# Side-chain requirements of a minibinder against cardiotrophin-like cytokine factor 1

The site posed a problem of mixed chemistry: a proline-rich loop and a neighboring helix placed nonpolar rings beside charged side chains, so a binder had to cover the former without depriving the latter of water or polar partners. The target was cardiotrophin-like cytokine factor 1 from Neopterygii, and the starting design was a helical minibinder of 69 residues.

Target sequence: MDPSHNLASERSSIESTYELTKYLEYQLKEIKDVYLTYLGPPFNEKDFSPPRPNSTALTLPSAATRLELWHGLENQARLAQNQRAYSILLAAVRELARSTLCPSLKTSLLHFCTGLDGLLGSISALMNSLGYSSPAQAAAGESLLAARPTMNDFARKVEGFWILRELQSWLWRSAKDFNRLKKRLR

Starting binder sequence: MSEAEKEFEEKFEELLERLRENPEIDNKEIIDEYFMLYYAYYEETGEPPPFSVETLKKALEEIRKELKQ

This is the structural model for those sequences.
Amino acid sequence: MDPSHNLASERSSIESTYELTKYLEYQLKEIKDVYLTYLGPPFNEKDFSPPRPNSTALTLPSAATRLELWHGLENQARLAQNQRAYSILLAAVRELARSTLCPSLKTSLLHFCTGLDGLLGSISALMNSLGYSSPAQAAAGESLLAARPTMNDFARKVEGFWILRELQSWLWRSAKDFNRLKKRLR
Amino acid sequence: MSEAEKEFEEKFEELLERLRENPEIDNKEIIDEYFMLYYAYYEETGEPPPFSVETLKKALEEIRKELKQ
Repeated sequence: MDPSHNLASERSSIESTYELTKYLEYQLKEIKDVYLTYLGPPFNEKDFSPPRPNSTALTLPSAATRLELWHGLENQARLAQNQRAYSILLAAVRELARSTLCPSLKTSLLHFCTGLDGLLGSISALMNSLGYSSPAQAAAGESLLAARPTMNDFARKVEGFWILRELQSWLWRSAKDFNRLKKRLR
Repeated sequence: MSEAEKEFEEKFEELLERLRENPEIDNKEIIDEYFMLYYAYYEETGEPPPFSVETLKKALEEIRKELKQ
């Protein structure tokens, strides 16, 4: 197998993964606008900034909390963190779609889940192609969701707000990680 | 004044009193609680509450000025 052919294939895979990330980032921005409208006041107030839910904070990975550490990560660690984050977030968005009653919003969320599943698959395939190991991501996501307690209506809506907000942060961060990876494989 | 408005006003005043009783409290904690009250009021009445978050922020600022003196 020709090494230069492998590099071209890997570059193409990184580029398509990056483009999917940017598409999902755009799609999510539109979904968030609709979701906030659906939730109504106070979720659509510009000064509304609820605290991160304890149960969600225990299960959802934060793109922002590790900013200083993120800048020091090598590509394998960046990809592994992306893989784990999207494994958890995909499970969270699937549950959000299941519990959402508005038909058009539910349809948009399910379509987004298909794209996010594709992104997770692309990250996993890229890690495999580069010879990077990956942790057991699916079990972590299922375990965290299975442990969620009964929540009141406000807390459920705040959780949904944070799922989408955290997902947007991760998509932004991931695009930078993929650009860094692309430069490395020149 | 409706019963819901009276209840909200009482709880709003309680938020301000939390700062007077514990000046170390972060404004964010009080604002977070305000939005929980906002949600409950809107669910009951279908309307925004009689006191805005801006009114709350101004009142908290004034209380902190008084406590500094």

All structures and binding effects described here were computed, not measured. Each variant was made from the best design at that point, called the template, and all mutations were in the binder.

## 1. D32R and M36R

Arginine replaced two residues of the binder's second helix: Asp32, which lay against target Pro51, and Met36, which lay against target Phe154. The binder with both mutations was predicted to underperform the template, which was kept. No reliable bound arrangement emerged. Two long cationic side chains may have suited these nonpolar rings poorly, but their effects were not separated.

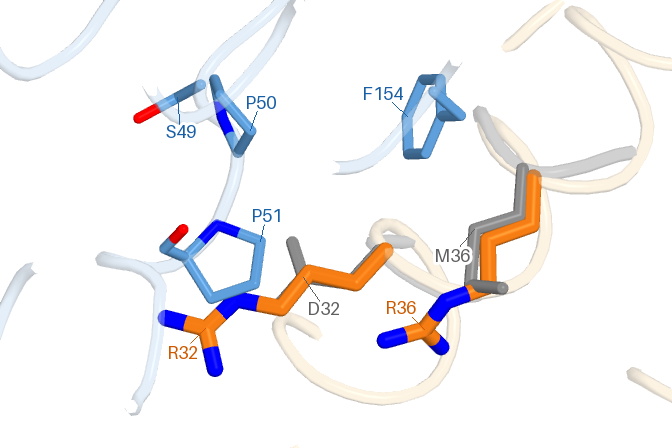
D32R and M36R overlaid on the template's pose, with old side chains in gray, new ones in orange, and target Ser49, Pro50, Pro51 and Phe154 in blue. Dashes in these pictures mark polar contacts in a single prediction; the description keeps to bonds found in a majority of the models.

## 2. E29D

E29D shortened Glu29, a second-helix residue with no persistent target contact. The variant's modelled grip was about as tight as before, and the template was unchanged. Asp29 likewise found no steady partner. A hydrogen bond appeared between binder Tyr39 and target Asp153, without evident benefit.

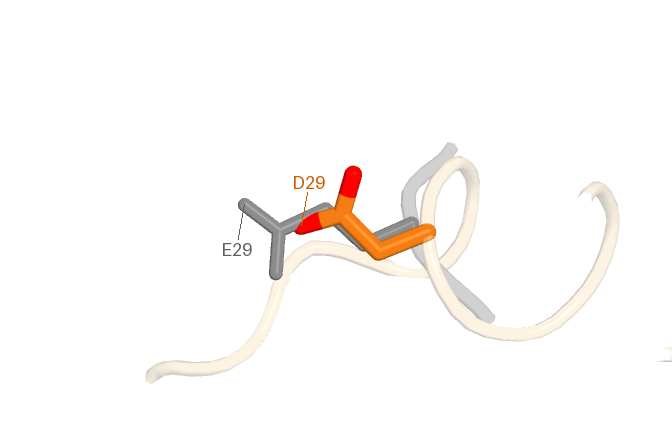
E29D, with no target residue near enough to be drawn.

## 3. F35Y, Y38F and K57L

On the second helix, Phe35 had touched target Pro42, Asp47 and Phe48, while Tyr38 had met target Pro41, Pro42 and Glu45, hydrogen bonding to the last. On the third, Lys57 had formed a salt bridge with target Asp47. The triple variant showed reduced predicted binding and was discarded. Its placement was uncertain. Removal of two partners for the loop's acidic residues was a possible cause, as was the added hydroxyl at binder position 35.

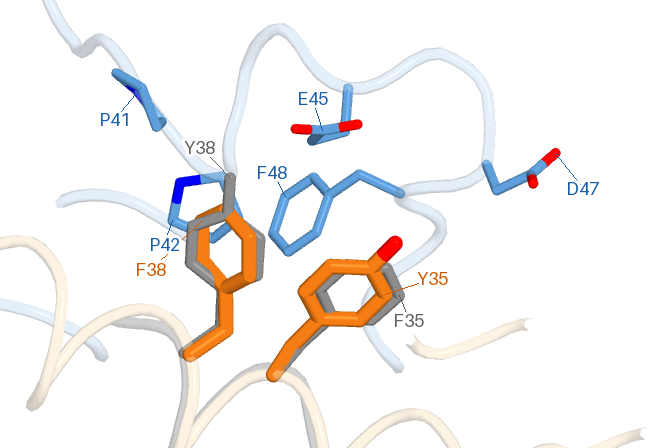
F35Y and Y38F overlaid on the template's pose, with target Pro41, Pro42, Glu45, Asp47 and Phe48.

## 4. Y42F and K57N

Y42F removed the hydroxyl from second-helix Tyr42, which rested on target Pro41, and K57N removed the charge paired with target Asp47. All told, the variant was expected to bind more weakly, and it was not retained. Without a dependable model of the complex, the decline could not be traced to either polar group.

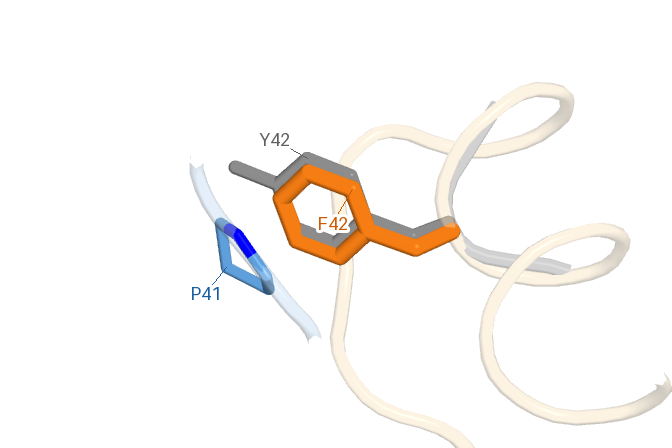
Y42F overlaid on the template's pose, beside target Pro41.

## 5. F35W

F35W enlarged the aromatic residue facing target Pro42, Asp47 and Phe48. Its computed effect on binding was favorable, and the variant became the template.

Trp35 kept those contacts, reached target Pro51, and hydrogen bonded to target Ser49, including its backbone. Nearby, binder Glu29 and Asp32 engaged target Arg52, and binder Lys28 moved its hydrogen bond from the backbone of target Ser49 to that of Pro50. The salt bridge from binder Lys57 to target Asp47 was lost. The indole probably suited this loop because it combined a broad nonpolar face with a hydrogen-bond donor.

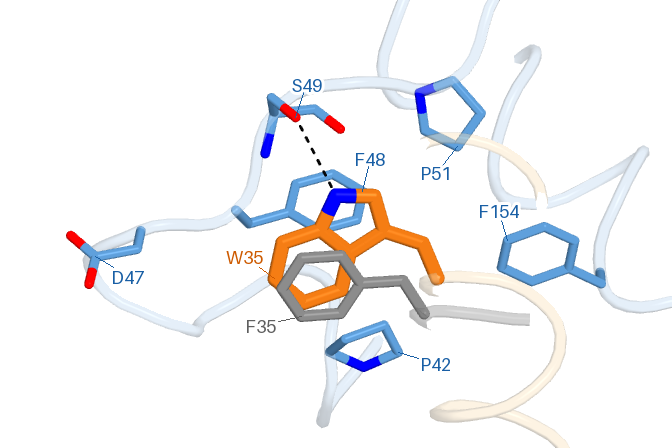
F35W with target Pro42, Asp47, Phe48, Ser49, Pro51 and Phe154.

## 6. D32Y, M36E and Y38I

In the template, Asp32 touched target Pro51 and held target Arg52 through a salt bridge and a backbone hydrogen bond. Met36 lay on target Phe154, and Tyr38 met target Pro41, Pro42 and Glu45. The binder with all three mutations was predicted to outbind the template by a wide margin and replaced it.

Tyr32 spanned target Pro51, Phe154 and Val158. Glu36 stayed against target Phe154 and added a hydrogen bond to Asn152, whereas Ile38 touched only target Pro42. Binder Lys28, Trp35 and Tyr42 gained packing on the loop's prolines, while several polar links to the loop disappeared, including those to target Arg52. Covering nonpolar surface across both loop and helix plausibly outweighed those links, although no single mutation could be credited.

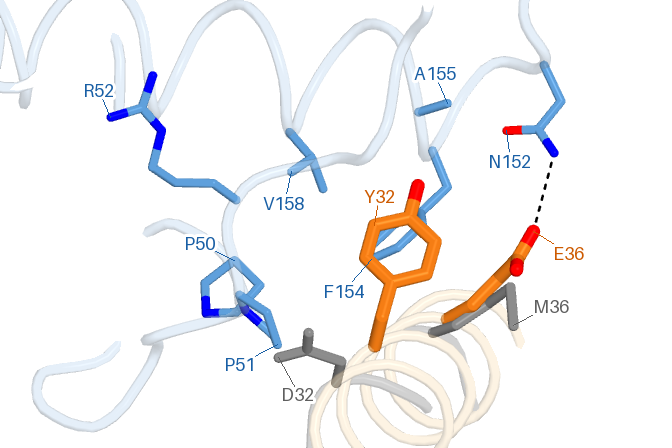
D32Y and M36E with target Pro50, Pro51, Arg52, Asn152, Phe154, Ala155 and Val158.

## 7. K28I and Y32I

Isoleucine replaced second-helix Lys28, which leaned on target Pro51, and Tyr32, which bridged target Pro51, Phe154 and Val158. The variant's predicted grip was far looser than before, so the template stood. The binder could not be placed with confidence. A short, branched side chain at position 32 may have lacked the reach of the ring, though K28I could also have contributed.

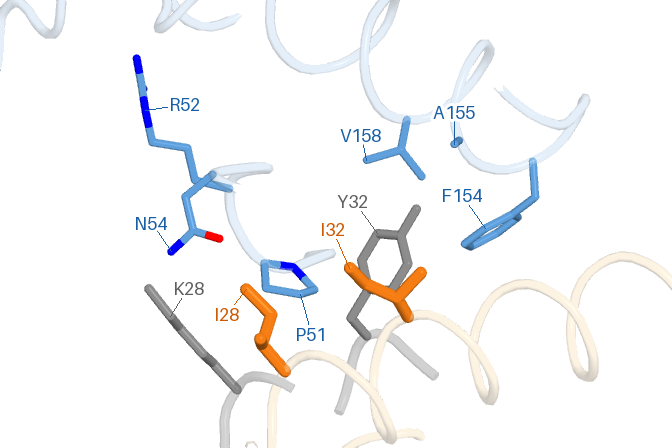
Y32I and K28I with target Pro51, Arg52, Asn54, Phe154, Ala155 and Val158.

## 8. A40N and V53I

Ala40, on the binder's second helix, had no lasting target contact, and Val53, on the third, only grazed target Asp47. The double variant showed improved computed binding, and both mutations were carried forward. Ile53 settled against target Asp47, and binder Trp35 gained contact with target Phe154, while binder Asn40 remained unengaged. The extra carbon of isoleucine may have filled a small gap, but an indirect effect of A40N could not be excluded.

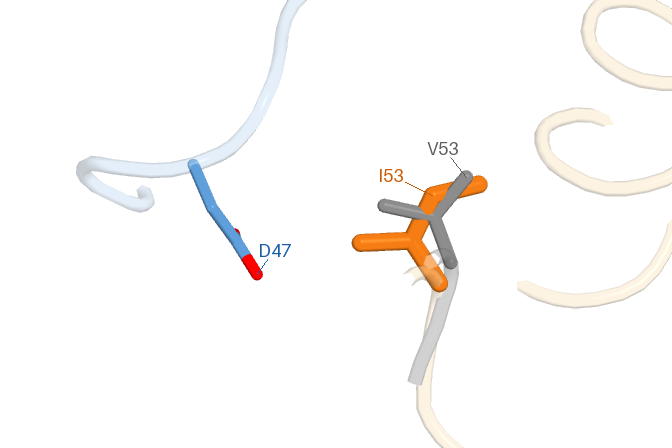
V53I beside target Asp47.

## 9. W35V and E36L

Trp35 had contacted target Pro42, Asp47, Phe48, Pro50 and Phe154, and Glu36 had engaged target Asn152 and Phe154. With valine and leucine in their places, the variant was modelled to bind much more weakly overall and was set aside. No well-defined complex was obtained. Valine was probably too small to cover the surface under the indole, and the leucine side chain could not hydrogen bond to target Asn152.

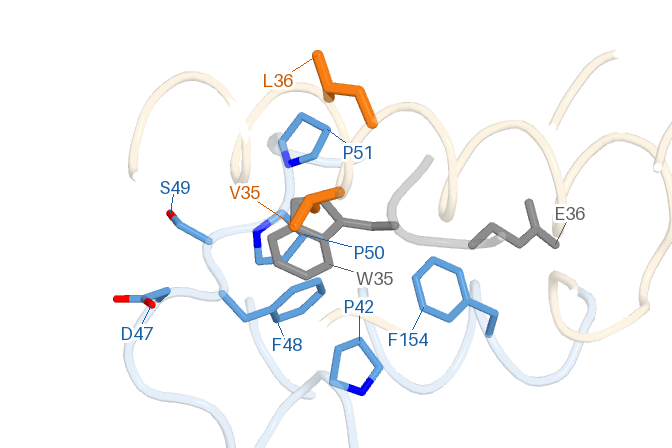
W35V and E36L with target Pro42, Asp47, Phe48, Ser49, Pro50, Pro51 and Phe154.

## 10. Y32L, W35V and Y42V

Three aromatic residues became aliphatic. Binder Tyr32 and Trp35 had each linked the target's loop to its Phe154, and binder Tyr42 had rested on target Pro41, Pro42 and Glu45, hydrogen bonding to the last. The predicted effect on binding was strongly unfavorable, and the template was kept. The new contacts could not be established. Aromatic faces generally pack well against proline rings, so their joint removal was a plausible cause.

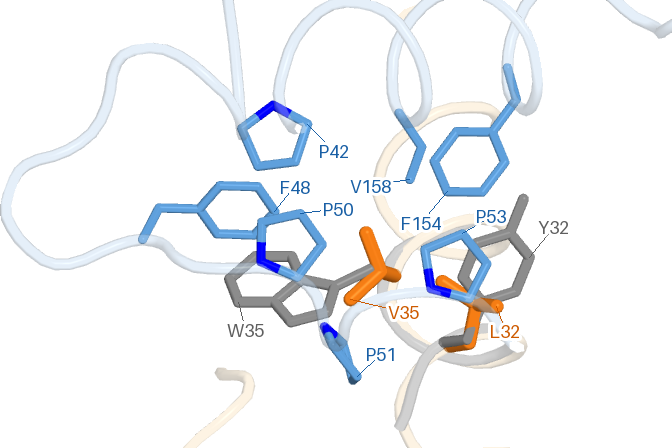
W35V and Y32L with target Pro42, Phe48, Pro50, Pro51, Pro53, Phe154 and Val158.

## 11. Y32S and E36Q

Y32S removed the ring covering target Pro51, Phe154 and Val158, and E36Q neutralized the partner of target Asn152. This binder was predicted to fall far short of the template and was dropped. Its position on the target was unresolved. Because glutamine preserved the length and some hydrogen-bonding capacity of glutamate, the missing ring seemed the likelier cause, though the charge may also have mattered.

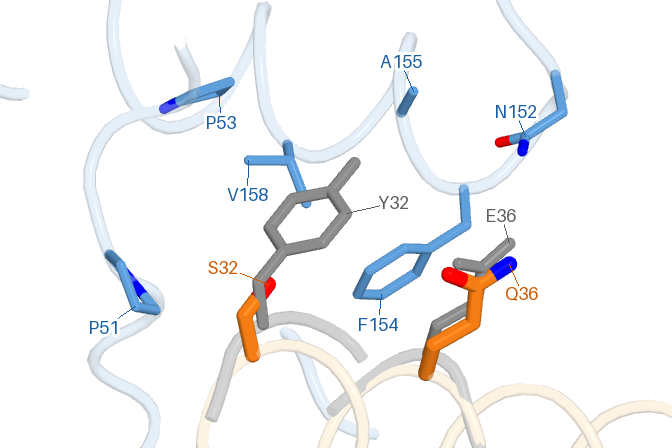
Y32S and E36Q with target Pro51, Pro53, Asn152, Phe154, Ala155 and Val158.

## 12. K28R, Y39D and P48K

Binder Lys28 had touched target Pro51. Second-helix Tyr39 had packed against target Pro42, Phe43, Phe154 and Lys157, hydrogen bonding to that lysine, while Pro48, in a binder loop, had no stable contact. The variant showed reduced modelled binding and was not adopted.

Asp39 formed a salt bridge with target Lys157 but no longer reached Pro42. Binder Lys48 touched target Pro41 and paired with Glu45, while binder Tyr42 lost its hydrogen bond to that glutamate. Binder Arg28 made no steady contact. The new salt bridges apparently did not repay the lost interactions, perhaps because water competes well for exposed charges.

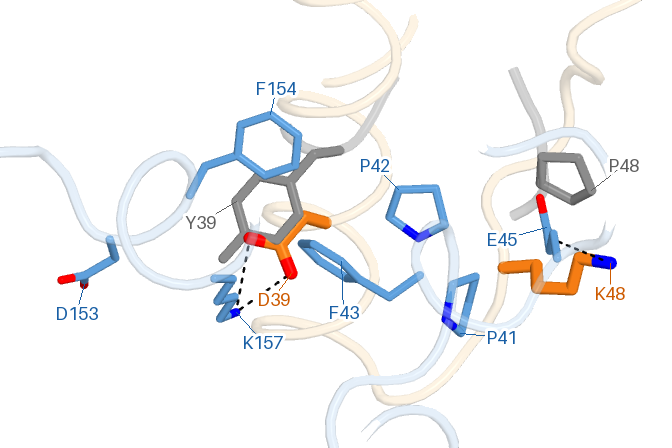
Y39D and P48K with target Pro41, Pro42, Phe43, Glu45, Asp153, Phe154 and Lys157.

## 13. E36S

E36S shortened the side chain that hydrogen bonded to target Asn152 and lay on Phe154. On balance, the variant was predicted to bind more weakly, and binder Glu36 was retained. Ser36 still touched target Phe154 but lacked the hydrogen bond. This single mutation suggested that reaching target Asn152 was useful, although length and charge changed together.

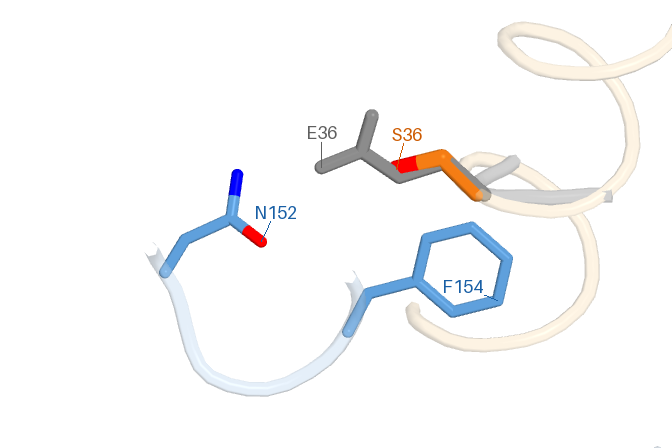
E36S with target Asn152 and Phe154.

## 14. K28W, W35L and I53Y

In the template, Lys28 met target Pro51, Trp35 lay between the target's loop and its Phe154, and Ile53 met target Asp47. The variant's computed grip was much looser, and the template remained.

Trp28 extended over target Pro51, Pro53, Asn54 and Ser55, and binder Tyr32 gained loop contacts. However, Leu35 retained only target Phe48 and Phe154, Tyr53 merely brushed target Ser49 through Pro51, and binder Tyr42 lost packing on target Pro42 and Glu45. Added contact at the edge seemingly could not compensate for losses at the center.

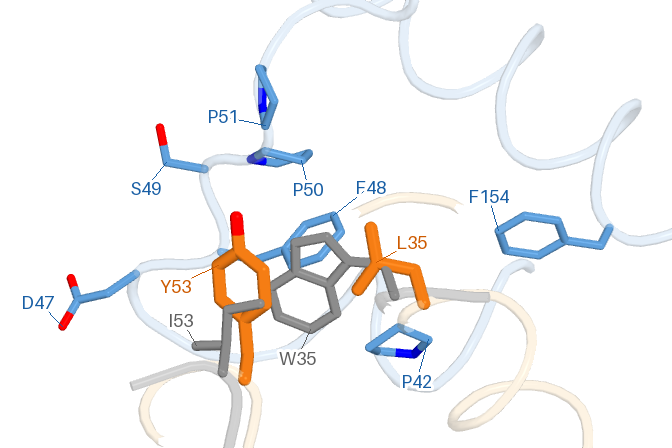
W35L and I53Y with target Pro42, Asp47, Phe48, Ser49, Pro50, Pro51 and Phe154.

## 15. S2T

S2T added a methyl group to Ser2, which sat in the binder's N-terminal loop without a regular target partner. The expected effect on binding was essentially null, and the mutation was not kept. Thr2 was equally unengaged, consistent with a position outside the interface.

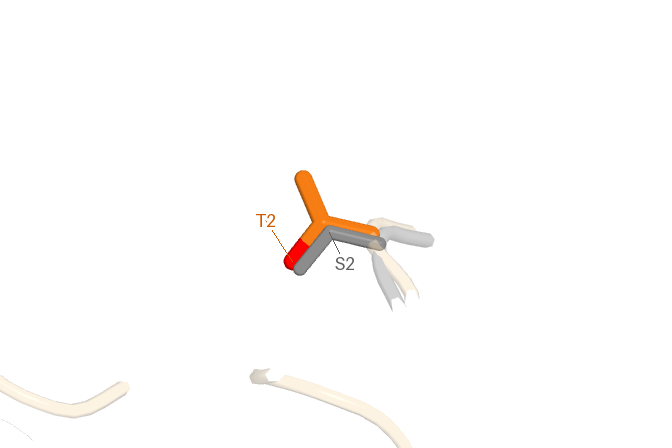
S2T, with no target residue close enough to appear.

## 16. I31R, Y32W and E36Q

On the second helix, Ile31 had touched target Pro51, Tyr32 had covered target Pro51, Phe154 and Val158, and Glu36 had engaged target Asn152 and Phe154. The binder with these mutations was predicted to underperform the template severely and was rejected.

The contacts did not explain this result. Arg31 still touched target Pro51 and hydrogen bonded to the Ser49 backbone, Trp32 added target Pro53 and Ala155, and Gln36 kept both of glutamate's interactions.

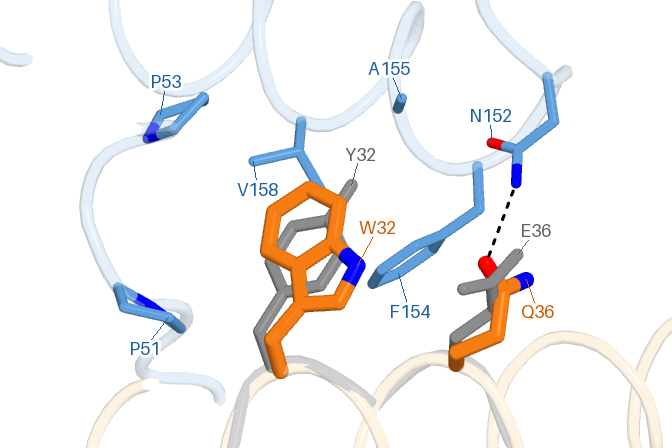
Y32W and E36Q with target Pro51, Pro53, Asn152, Phe154, Ala155 and Val158.

## 17. Y39W and Y42W

Tryptophan replaced binder Tyr39 and Tyr42, which both touched target Pro42 and hydrogen bonded to target Lys157 and Glu45, respectively. The variant's modelled hold on the target was far weaker, and neither mutation was kept.

Trp39 preserved the packing but lost the hydrogen bond. Trp42 shifted to target Gly40 and Pro41 and bonded to the backbone of target Leu39. Binder Trp35 also lost target Asp47 and Phe154. The missing hydroxyls, displacement by the larger rings, or both may have been responsible.

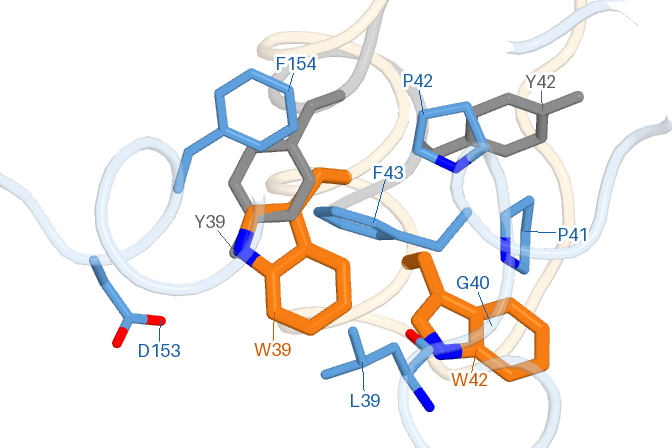
Y39W and Y42W with target Leu39, Gly40, Pro41, Pro42, Phe43, Asp153 and Phe154.

## Final design and preferences of the site

The best design was variant 8, which carried D32Y, F35W, M36E, Y38I, A40N and V53I. Its predicted binding far exceeded that of the starting design, and its interface was modelled with confidence.

Final binder sequence: MSEAEKEFEEKFEELLERLRENPEIDNKEIIYEYWELIYNYYEETGEPPPFSIETLKKALEEIRKELKQ

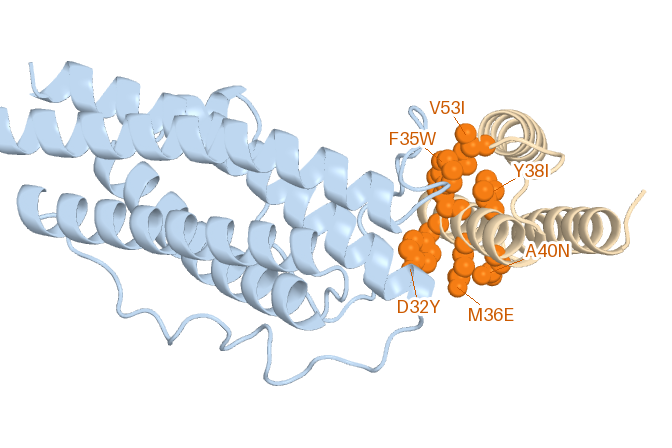
The final complex, with the target in pale blue, the binder in pale orange, and side chains that differ from the start as orange spheres.

The predictions favored a row of aromatic residues on the binder's second helix. Tryptophan at position 35, supported by a single mutation, and tyrosine at 32 joined the target's proline-rich loop to its Phe154. Tyrosines at 39 and 42 combined ring packing with hydrogen bonds to target Lys157 and Glu45, and glutamate at 36 reached target Asn152 where serine did not. Around this core, binder Lys28 and Ile31 covered target Pro51, Ile38 met target Pro42, and Ile53 met target Asp47.

The predictions disfavored variants with small or aliphatic residues replacing the rings at binder positions 32 and 35, arginines at 32 and 36, or tryptophans replacing the interface tyrosines. Most of these changes came in combination, so the individual penalties remained uncertain. Neither new salt bridges nor extra peripheral contacts rescued computed binding when an aromatic residue of the core was lost.